Edits to a minibinder against a mycobacterial phosphatidylethanolamine-binding protein

The target is the phosphatidylethanolamine-binding protein from Mycobacterium.

Target sequence: MKLNVVSKIGPGVVALALAGAGGASIANAAPLTISSPAFADGAPIPAQYTCKGADTAPPLTWSAPYGAALVVDDPDAVHGVFVHWIVTGIPFGSGHTADGQTPGGGTVLPNTAGRPAYQGPCPPAGTGTHRYRFTLYQLPNDYQPPAGLAGVQAAQAIAAAATAQAQLIGTFSG

Starting binder: DLERAAKAMTEAEFQLFIAVMLEFDEFLEERIDADAGDPGKVETYASLKRRLRRTVALVQRYRAEA

Co-folded model of the target and the binder:
């Protein structure tokens, strides 16, 4: 409102008024992001993060203006989407991981193979190049999907609850 | 108090609060990486990050209740 003041205008009051106007602009530009220092978006995933190597989780860098969850899946899998990694409970903020670390110290849910773990790309020979989508979903802080969900069902619940997403895509061939 | 302040924010003020807190969180992460050889500084920055993230979580929760 206004603090049109004939008498006294403090620097803090002026800053708050300008911050309010600037806040709308800044807020609209605050991004949800995900990337990897190990591969560019659309590029091949190094073999060490796949079944052709150590099969460890790749390093990730992210920024989340709210809580988040990470889902890694293969939409090119022969019998429908295969979910390779599900991490929930990623807090507000930015962060990065080294090889094999879980983003934000979050909770790992069972993947499509039924294990609460990263399972690297391992496409069958002769099925061409598969896309692996590292999707960071924006969710309320401390969000968890309904208890007991795994694989595709957990990923669907997360996607349905999310208010935004950002995606890093890596490729790999069998 | 934080609850009253959070519930009184306009949407524009709330989005500014989130943007500023995210930039500060990123700055602290950069400081942790830059000073990784000094455990005292790393713990100071990590402590600030935890407190900042707790405050953001509370503000977000109070606004969801409003």
């Amino acid at each position: 409102m206004k603090l049109n003041v004939v008498s006294k205008i403090g620097p803090g009051v002026v800053a708050l008024a300008l911050a309010g106007a600037g806040g709308a602009s800044i807020a609209n530009a605050a991004p949800l992001t995900i990337s990897s220092p190990a591969f560019a978006d659309g590029a091949p995933i190094p073999a060490q993060y796949t079944c052709k190597g150590a099969d460890t989780a790749p390093p990730l860098t992210w920024s989340a203006p709210y809580g988040a969850a990470l889902v890694v899946d293969d939409p090119d899998a022969v019998h429908g989407v295969f979910v390779h990694w599900i991490v929930t409970g990623i807090p507000f903020g930015s962060g990065h991981t080294a090889d094999g670390q879980t983003p934000g110290g979050g909770t790992v849910l069972p993947n499509t193979a039924g294990r609460p773990a990263y399972q690297g790309p391992c496409p069958p020979a002769g099925t061409g190049t598969h896309r692996y989508r590292f999707t960071l979903y924006q969710l309320p802080n401390d969000y968890q999907p309904p208890a007991g969900l795994a694989g595709v069902q957990a990923a669907q619940a997360i996607a349905a609850a999310a208010t935004a997403q950002a995606q890093l895509i890596g490729t790999f061939s069998g | 108090d934080l609850e009253r302040a959070a519930k009184a924010m306009t949407e524009a003020e709330f989005q500014l609060f989130i943007a500023v807190m995210l930039e500060f969180d990123e700055f602290l992460e950069e400081r942790i990486d830059a000073d990784a050889g000094d455990p005292g500084k790393v713990e100071t920055y990590a402590s600030l990050k935890r407190r900042l993230r707790r405050t953001v979580a509370l503000v977000q929760r109070y606004r969801a209740e409003a």

Every structure and outcome described here comes from computation, and none has been measured in the laboratory.

1. The binder's E26, on helix 2, hydrogen-bonds to target S63 and rests against S94, so what should we expect from E26A? The edit is predicted to strengthen binding relative to the starting design. The alanine gives up the hydrogen bond and only grazes target S94, so the contacts do not explain the gain. This mutant becomes the template, the design on which further edits are made and against which they are judged.

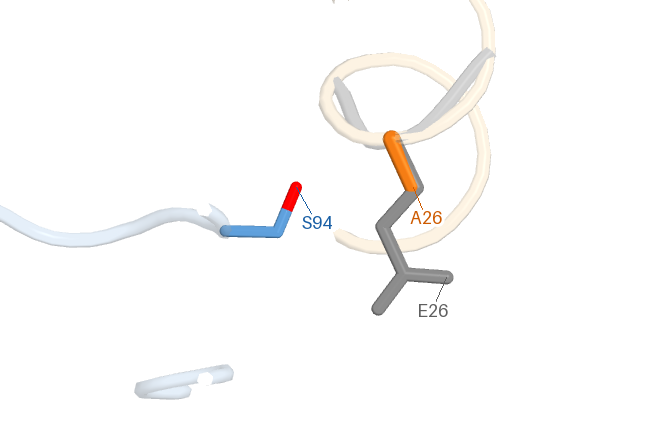
E26A beside target S94, with the old side chain in gray, the new one in orange and the target in blue. These views use one predicted model apiece and draw its polar contacts as dashes; the text counts only contacts that most of the models share.

2. Binder E29 lies against target H96 and hydrogen-bonds to it; what happens when E29D keeps the charge but removes one methylene? The mutant is predicted to bind more weakly. The aspartate merely brushes target S94, the binder shifts, and binder D33 also loses its bond to H96. The acid probably needs the length of glutamate to reach the histidine.

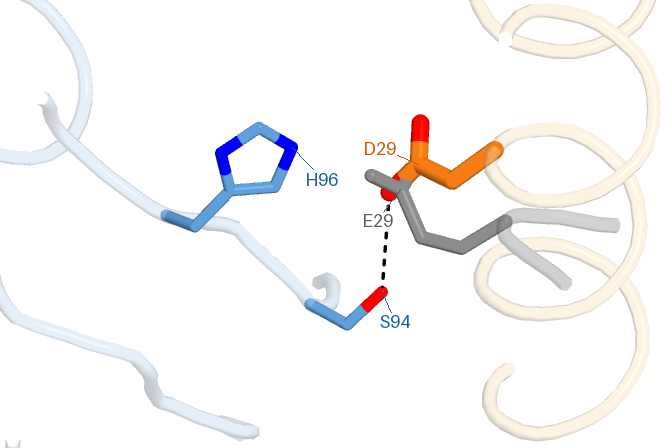
E29D, with target S94 and H96.

3. What does L22S do to helix 2, where the leucine nestles among target A64, P65, F92 and G93? It is predicted to weaken binding greatly. The serine still touches target P65 and F92 and bonds to the backbone of A30, but the binder moves, and its D33 and Q60 lose their hydrogen bonds to target H96 and P65. A small polar group seems a poor substitute for leucine in this nonpolar patch.

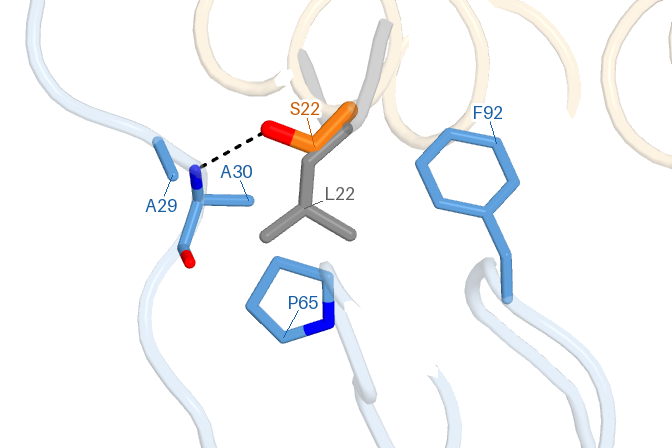
L22S, with target A29, A30, P65 and F92.

4. Suppose the same leucine becomes alanine, L22A, together with R50D at a helix 3 position that has no lasting target contact: how does the pair fare? It underperforms the template by a wide margin in silico. Binder A22 reaches target P65 and F92 but not A64 or G93, D50 stays clear, and the shifted binder loses hydrogen bonds from D33 and R53. Lost packing is a plausible cause, although the charge reversal cannot be excluded.

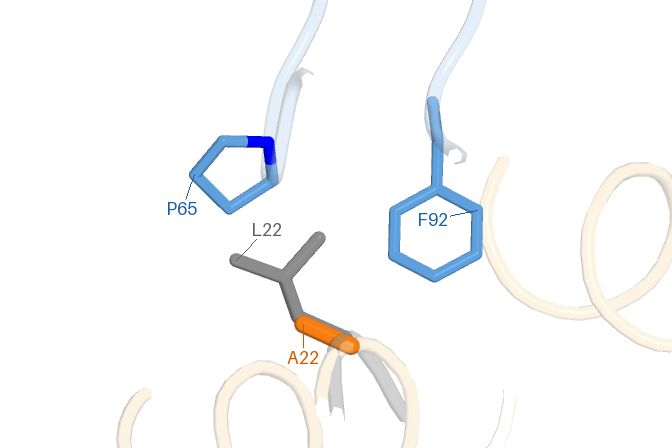
L22A, with target P65 and F92.

5. On helix 3, binder R53 leans on target F92 and hydrogen-bonds to the backbones of F92 and S94; how does R53H compare? This edit is predicted to be deleterious. In a shifted pose, the histidine keeps both interactions with F92 but lacks the bond to S94. That missing bond need not be the cause, since a rigid ring may simply fit here less well than a flexible chain.

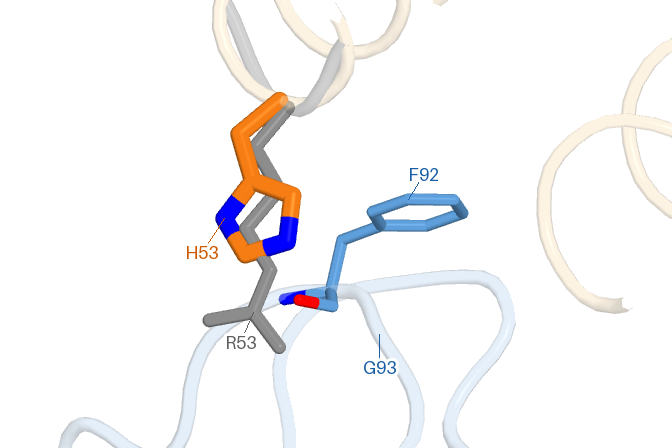
R53H, with target F92 and G93.

6. Binder I18, on helix 2, sits against target P65, so what follows from I18A? Binding is predicted to be much weaker. The alanine still touches the proline, but the binder settles differently: its E29 and D33 lose their bonds to target H96, and its D25 leaves target F92. A new bond from binder E11 to target Y66 does not compensate. The bulk of isoleucine may hold the whole helix in register.

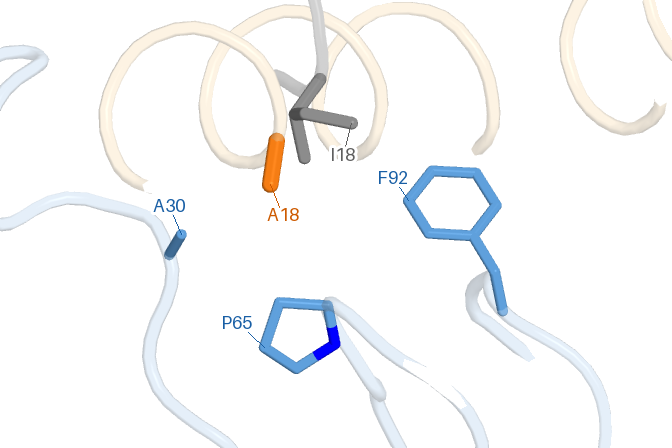
I18A, with target A30, P65 and F92.

7. What about F27W, which enlarges a helix 2 ring that makes no regular contact with the target? The edit is predicted to be neutral, and the template is kept. Although the pose shifts, the tryptophan finds no partner on the target either, presumably because this position lies outside the interface.

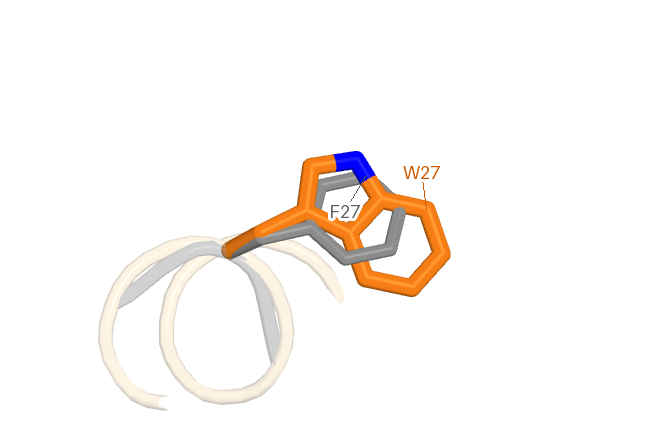
F27W, with no target residue near enough to draw.

8. Binder D25 touches target F92 and hydrogen-bonds to the backbone of S94; what comes of making it nonpolar with D25L? The change is predicted to be strongly deleterious. The mutant cannot be placed reliably on the target, so its contacts are unknown. Leucine branches as aspartate does but cannot accept a hydrogen bond through its side chain, which may leave the target backbone without a partner.

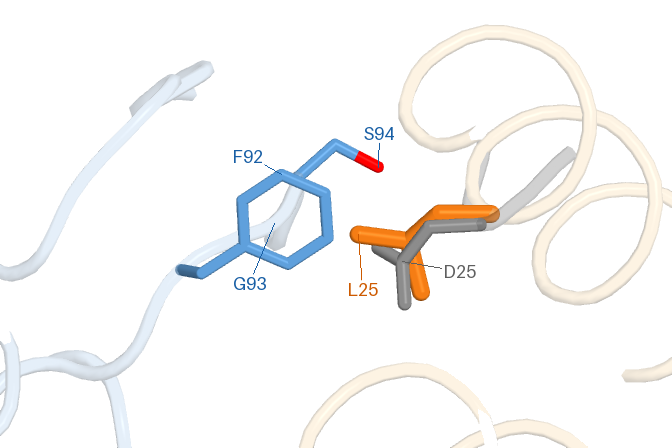
D25L laid onto the template's pose, with target F92, G93 and S94.

9. Returning to binder F27, which stands apart from the target, what if F27M swaps the ring for a flexible chain? Predicted binding is essentially unchanged, and the template stays. The pose moves, but methionine forms no lasting contact. Together with the tryptophan result, this suggests that the position tolerates quite different hydrophobic shapes.

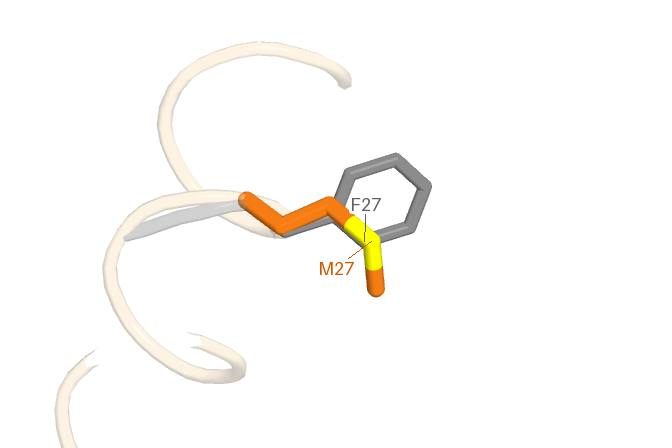
F27M, with no target residue close enough to show.

10. Binder D33 hydrogen-bonds to target H96, so how does the histidine take to an aromatic neighbor in D33Y? The mutant underperforms in silico. Tyrosine lies against H96, but the hydrogen bond is gone. A carboxylate is a good acceptor for an imidazole NH, and ring contact apparently does not replace that pairing.

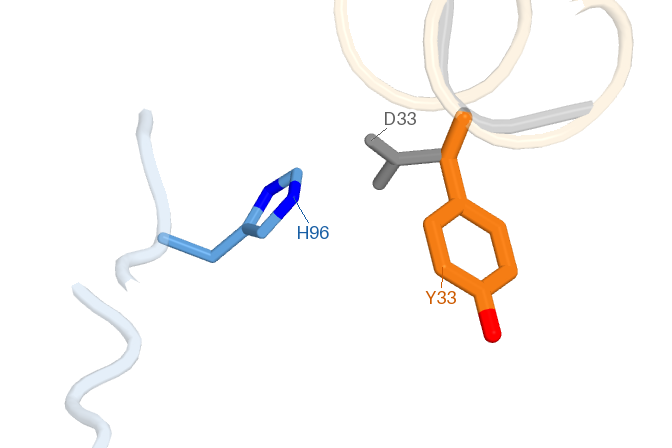
D33Y, with target H96.

11. What if L22G removes the side chain that fits among target A64, P65, F92 and G93? The mutant is predicted to bind far more weakly. Glycine hardly reaches F92, and although binder I18 picks up target A29, Y66 and F92 in the altered pose, binder D33 and Q60 lose hydrogen bonds. All three smaller replacements point to a need for nonpolar bulk here, and glycine may also loosen the helix.

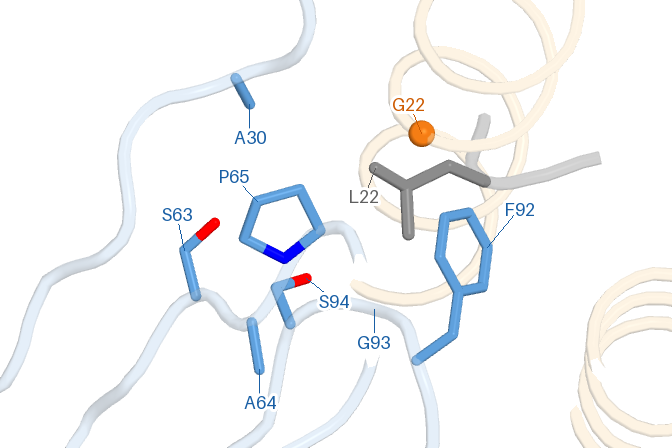
L22G, with target A30, S63, A64, P65, F92, G93 and S94.

12. Binder R53 still lies on target F92 and bonds to the backbones of F92 and S94; what does a neutral amide, R53Q, do there? It is predicted to be beneficial, and this mutant becomes the template. As the pose shifts, glutamine keeps the bond to F92 and meets target P91. Both glutamine and histidine lose the S94 bond, so that bond cannot be what separates them. A slim, flexible donor may suit the space better than a ring does.

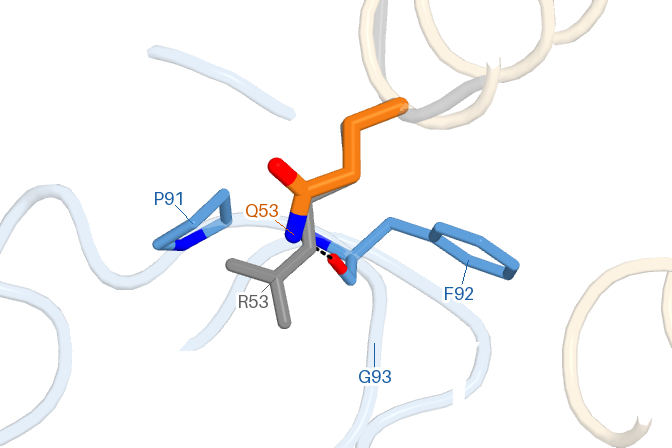
R53Q, with target P91, F92 and G93.

13. How does the binder respond to A8T, at a helix 1 site without steady target contact, combined with I18F, at the residue that rests on target P65? Together they are predicted to weaken binding severely. No trustworthy pose emerges, so there are no new contacts to inspect. Phenylalanine might crowd the proline, and threonine is less favorable in a helix than alanine, but neither edit can be singled out.

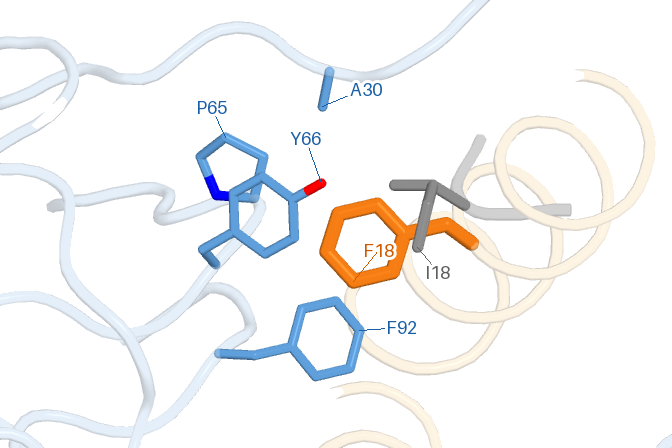
I18F, with target A30, P65, Y66 and F92.

14. In the template, binder E29 lies along target G95 and H96 and bonds to the histidine; what is the effect of E29Y? The mutant underperforms badly in silico. Tyrosine preserves those interactions and even adds target S94, but the binder shifts and its D33 loses all contact with H96. The large ring probably makes its own contacts at its neighbor's expense.

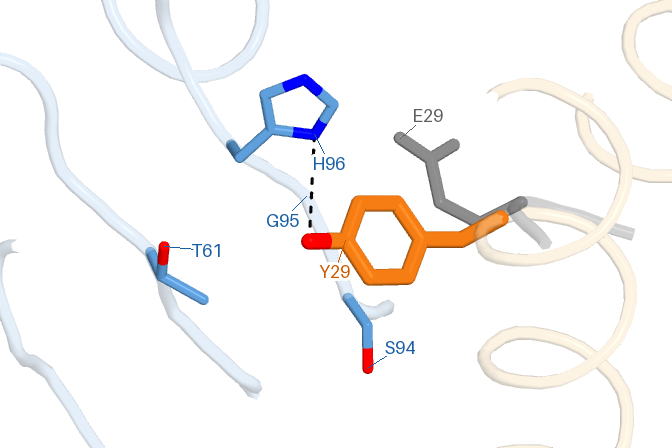
E29Y, with target T61, S94, G95 and H96.

15. Neither binder A5 on helix 1 nor E43 on helix 3 touches the target consistently, so what do A5F and E43R do together? The mutant is predicted to bind more tightly, and both edits pass into the template. The new phenylalanine settles on P11 and V14 in a target helix, and in the adjusted pose binder Q53 gains packing against target F92. Binder R43 remains out of contact. Covering more nonpolar surface is an attractive explanation, but the charge reversal could also contribute, and neither edit is tested alone.

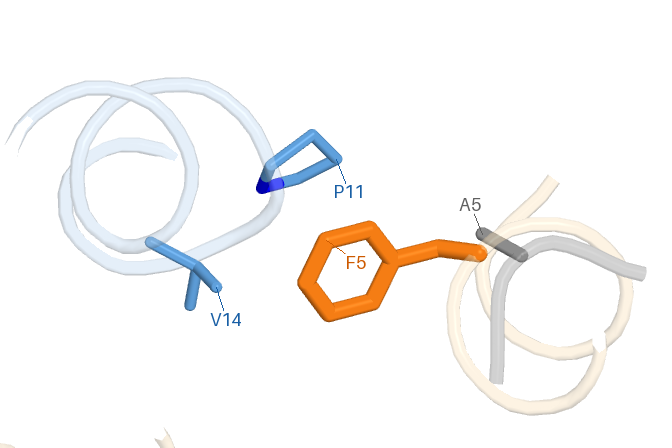
A5F, with target P11 and V14.

16. Binder M9 sits in a loop, with no persistent target contact; does M9L make a difference? It is predicted to be neutral and is not carried forward. Leucine does not engage the target either, and exchanging similarly sized nonpolar residues probably disturbs little.

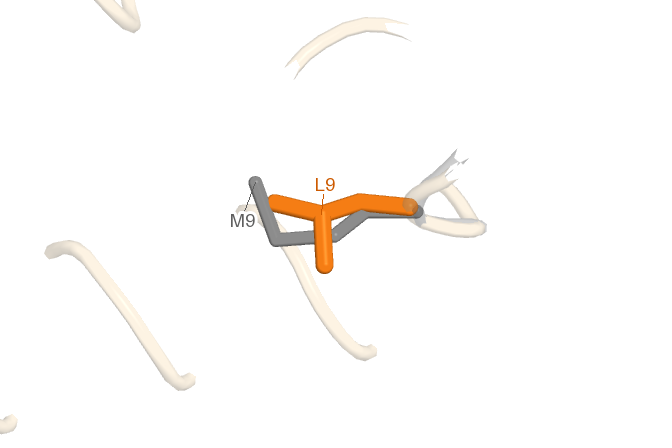
M9L, with no target residue within drawing range.

17. Binder F17, on helix 2, rests against target V14 in the template; what happens with F17I, which is also hydrophobic? The edit is predicted to weaken binding. Isoleucine keeps no stable contact with the target. Its shorter, branched side chain likely cannot span the gap that the ring bridges.

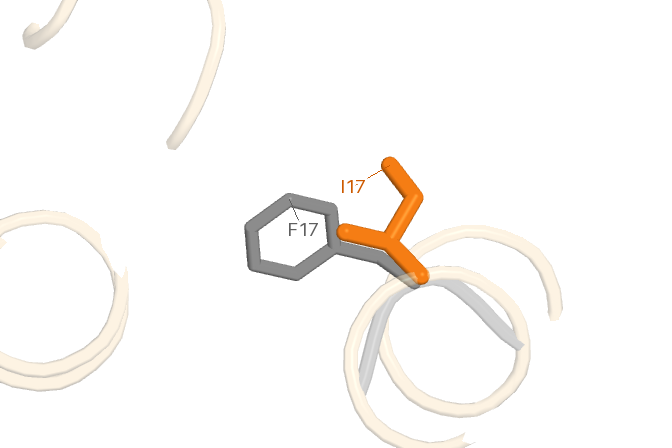
F17I, with no target residue near enough to draw.

18. Binder A12 only skims target A27, while D25 lies on target F92 and G93 and bonds to the S94 backbone; where do A12V and D25H together lead? The pair is predicted to be highly deleterious. Valine makes no lasting contact, and histidine keeps the S94 bond but leaves F92. The pose shifts, and binder E29 loses its hold on target G95 and H96. The edits are not separated, but this result and D25L both fit a preference for a compact acid at position 25.

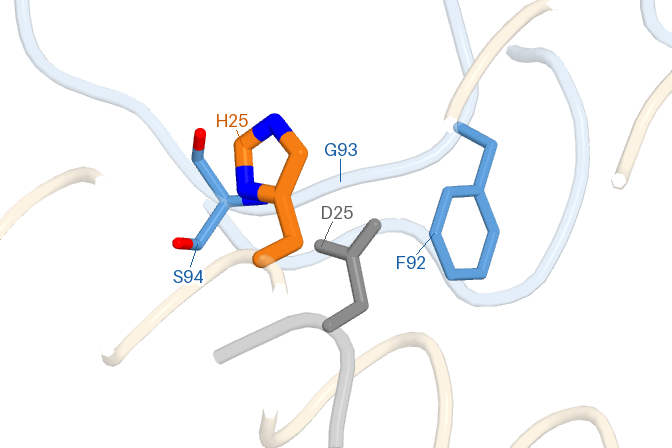
D25H, with target F92, G93 and S94.

The best design overall is mutant 15, which carries A5F, E26A, E43R and R53Q. It is predicted to bind much more tightly than the starting design, and its interface is modelled with confidence.

Final binder: DLERFAKAMTEAEFQLFIAVMLEFDAFLEERIDADAGDPGKVRTYASLKRRLQRTVALVQRYRAEA

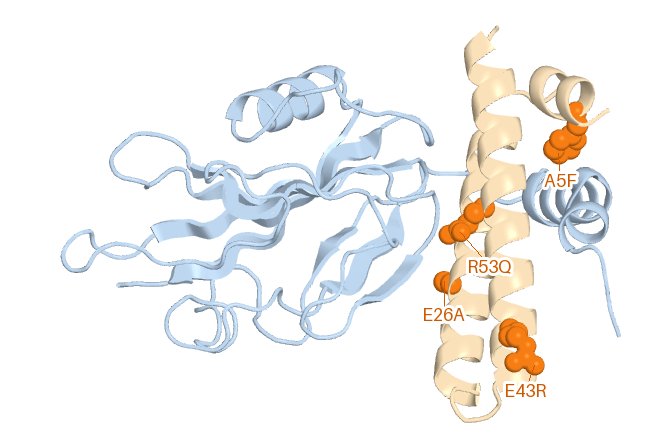
The final complex, with the target in pale blue, the binder in pale orange and the side chains that differ from the start as orange spheres.

What, then, does this target want from a binder? The predictions favor a nonpolar center on helix 2, with a full-sized leucine at position 22 among target A64, P65, F92 and G93, and isoleucine at 18 against P65. Further along, they favor acids of suitable length: binder D25 for the backbone of target S94, and binder E29 and D33 together for target H96. On helix 3, glutamine is the preferred residue of those tried at 53, where it bonds to the backbone of target F92. Binder V56 on target F92, and binder F14 and Q60 on target Y66, also belong to the modelled interface, though no edit tests them.

At the target helix bearing P11 and V14, the predictions favor the reach of binder F17 and possibly F5, which arrives together with R43. Alanine is preferred to glutamate at binder position 26, while 27 and 9 tolerate the hydrophobic swaps tried. The changes to avoid are shrinking binder L22 or I18, shortening E29 or F17, placing histidine at 53, and trading the acids at 25, 29 or 33 for nonpolar or aromatic groups. Many of these keep a contact at the edited site yet cost hydrogen bonds elsewhere, so an edit is best judged across the whole predicted interface.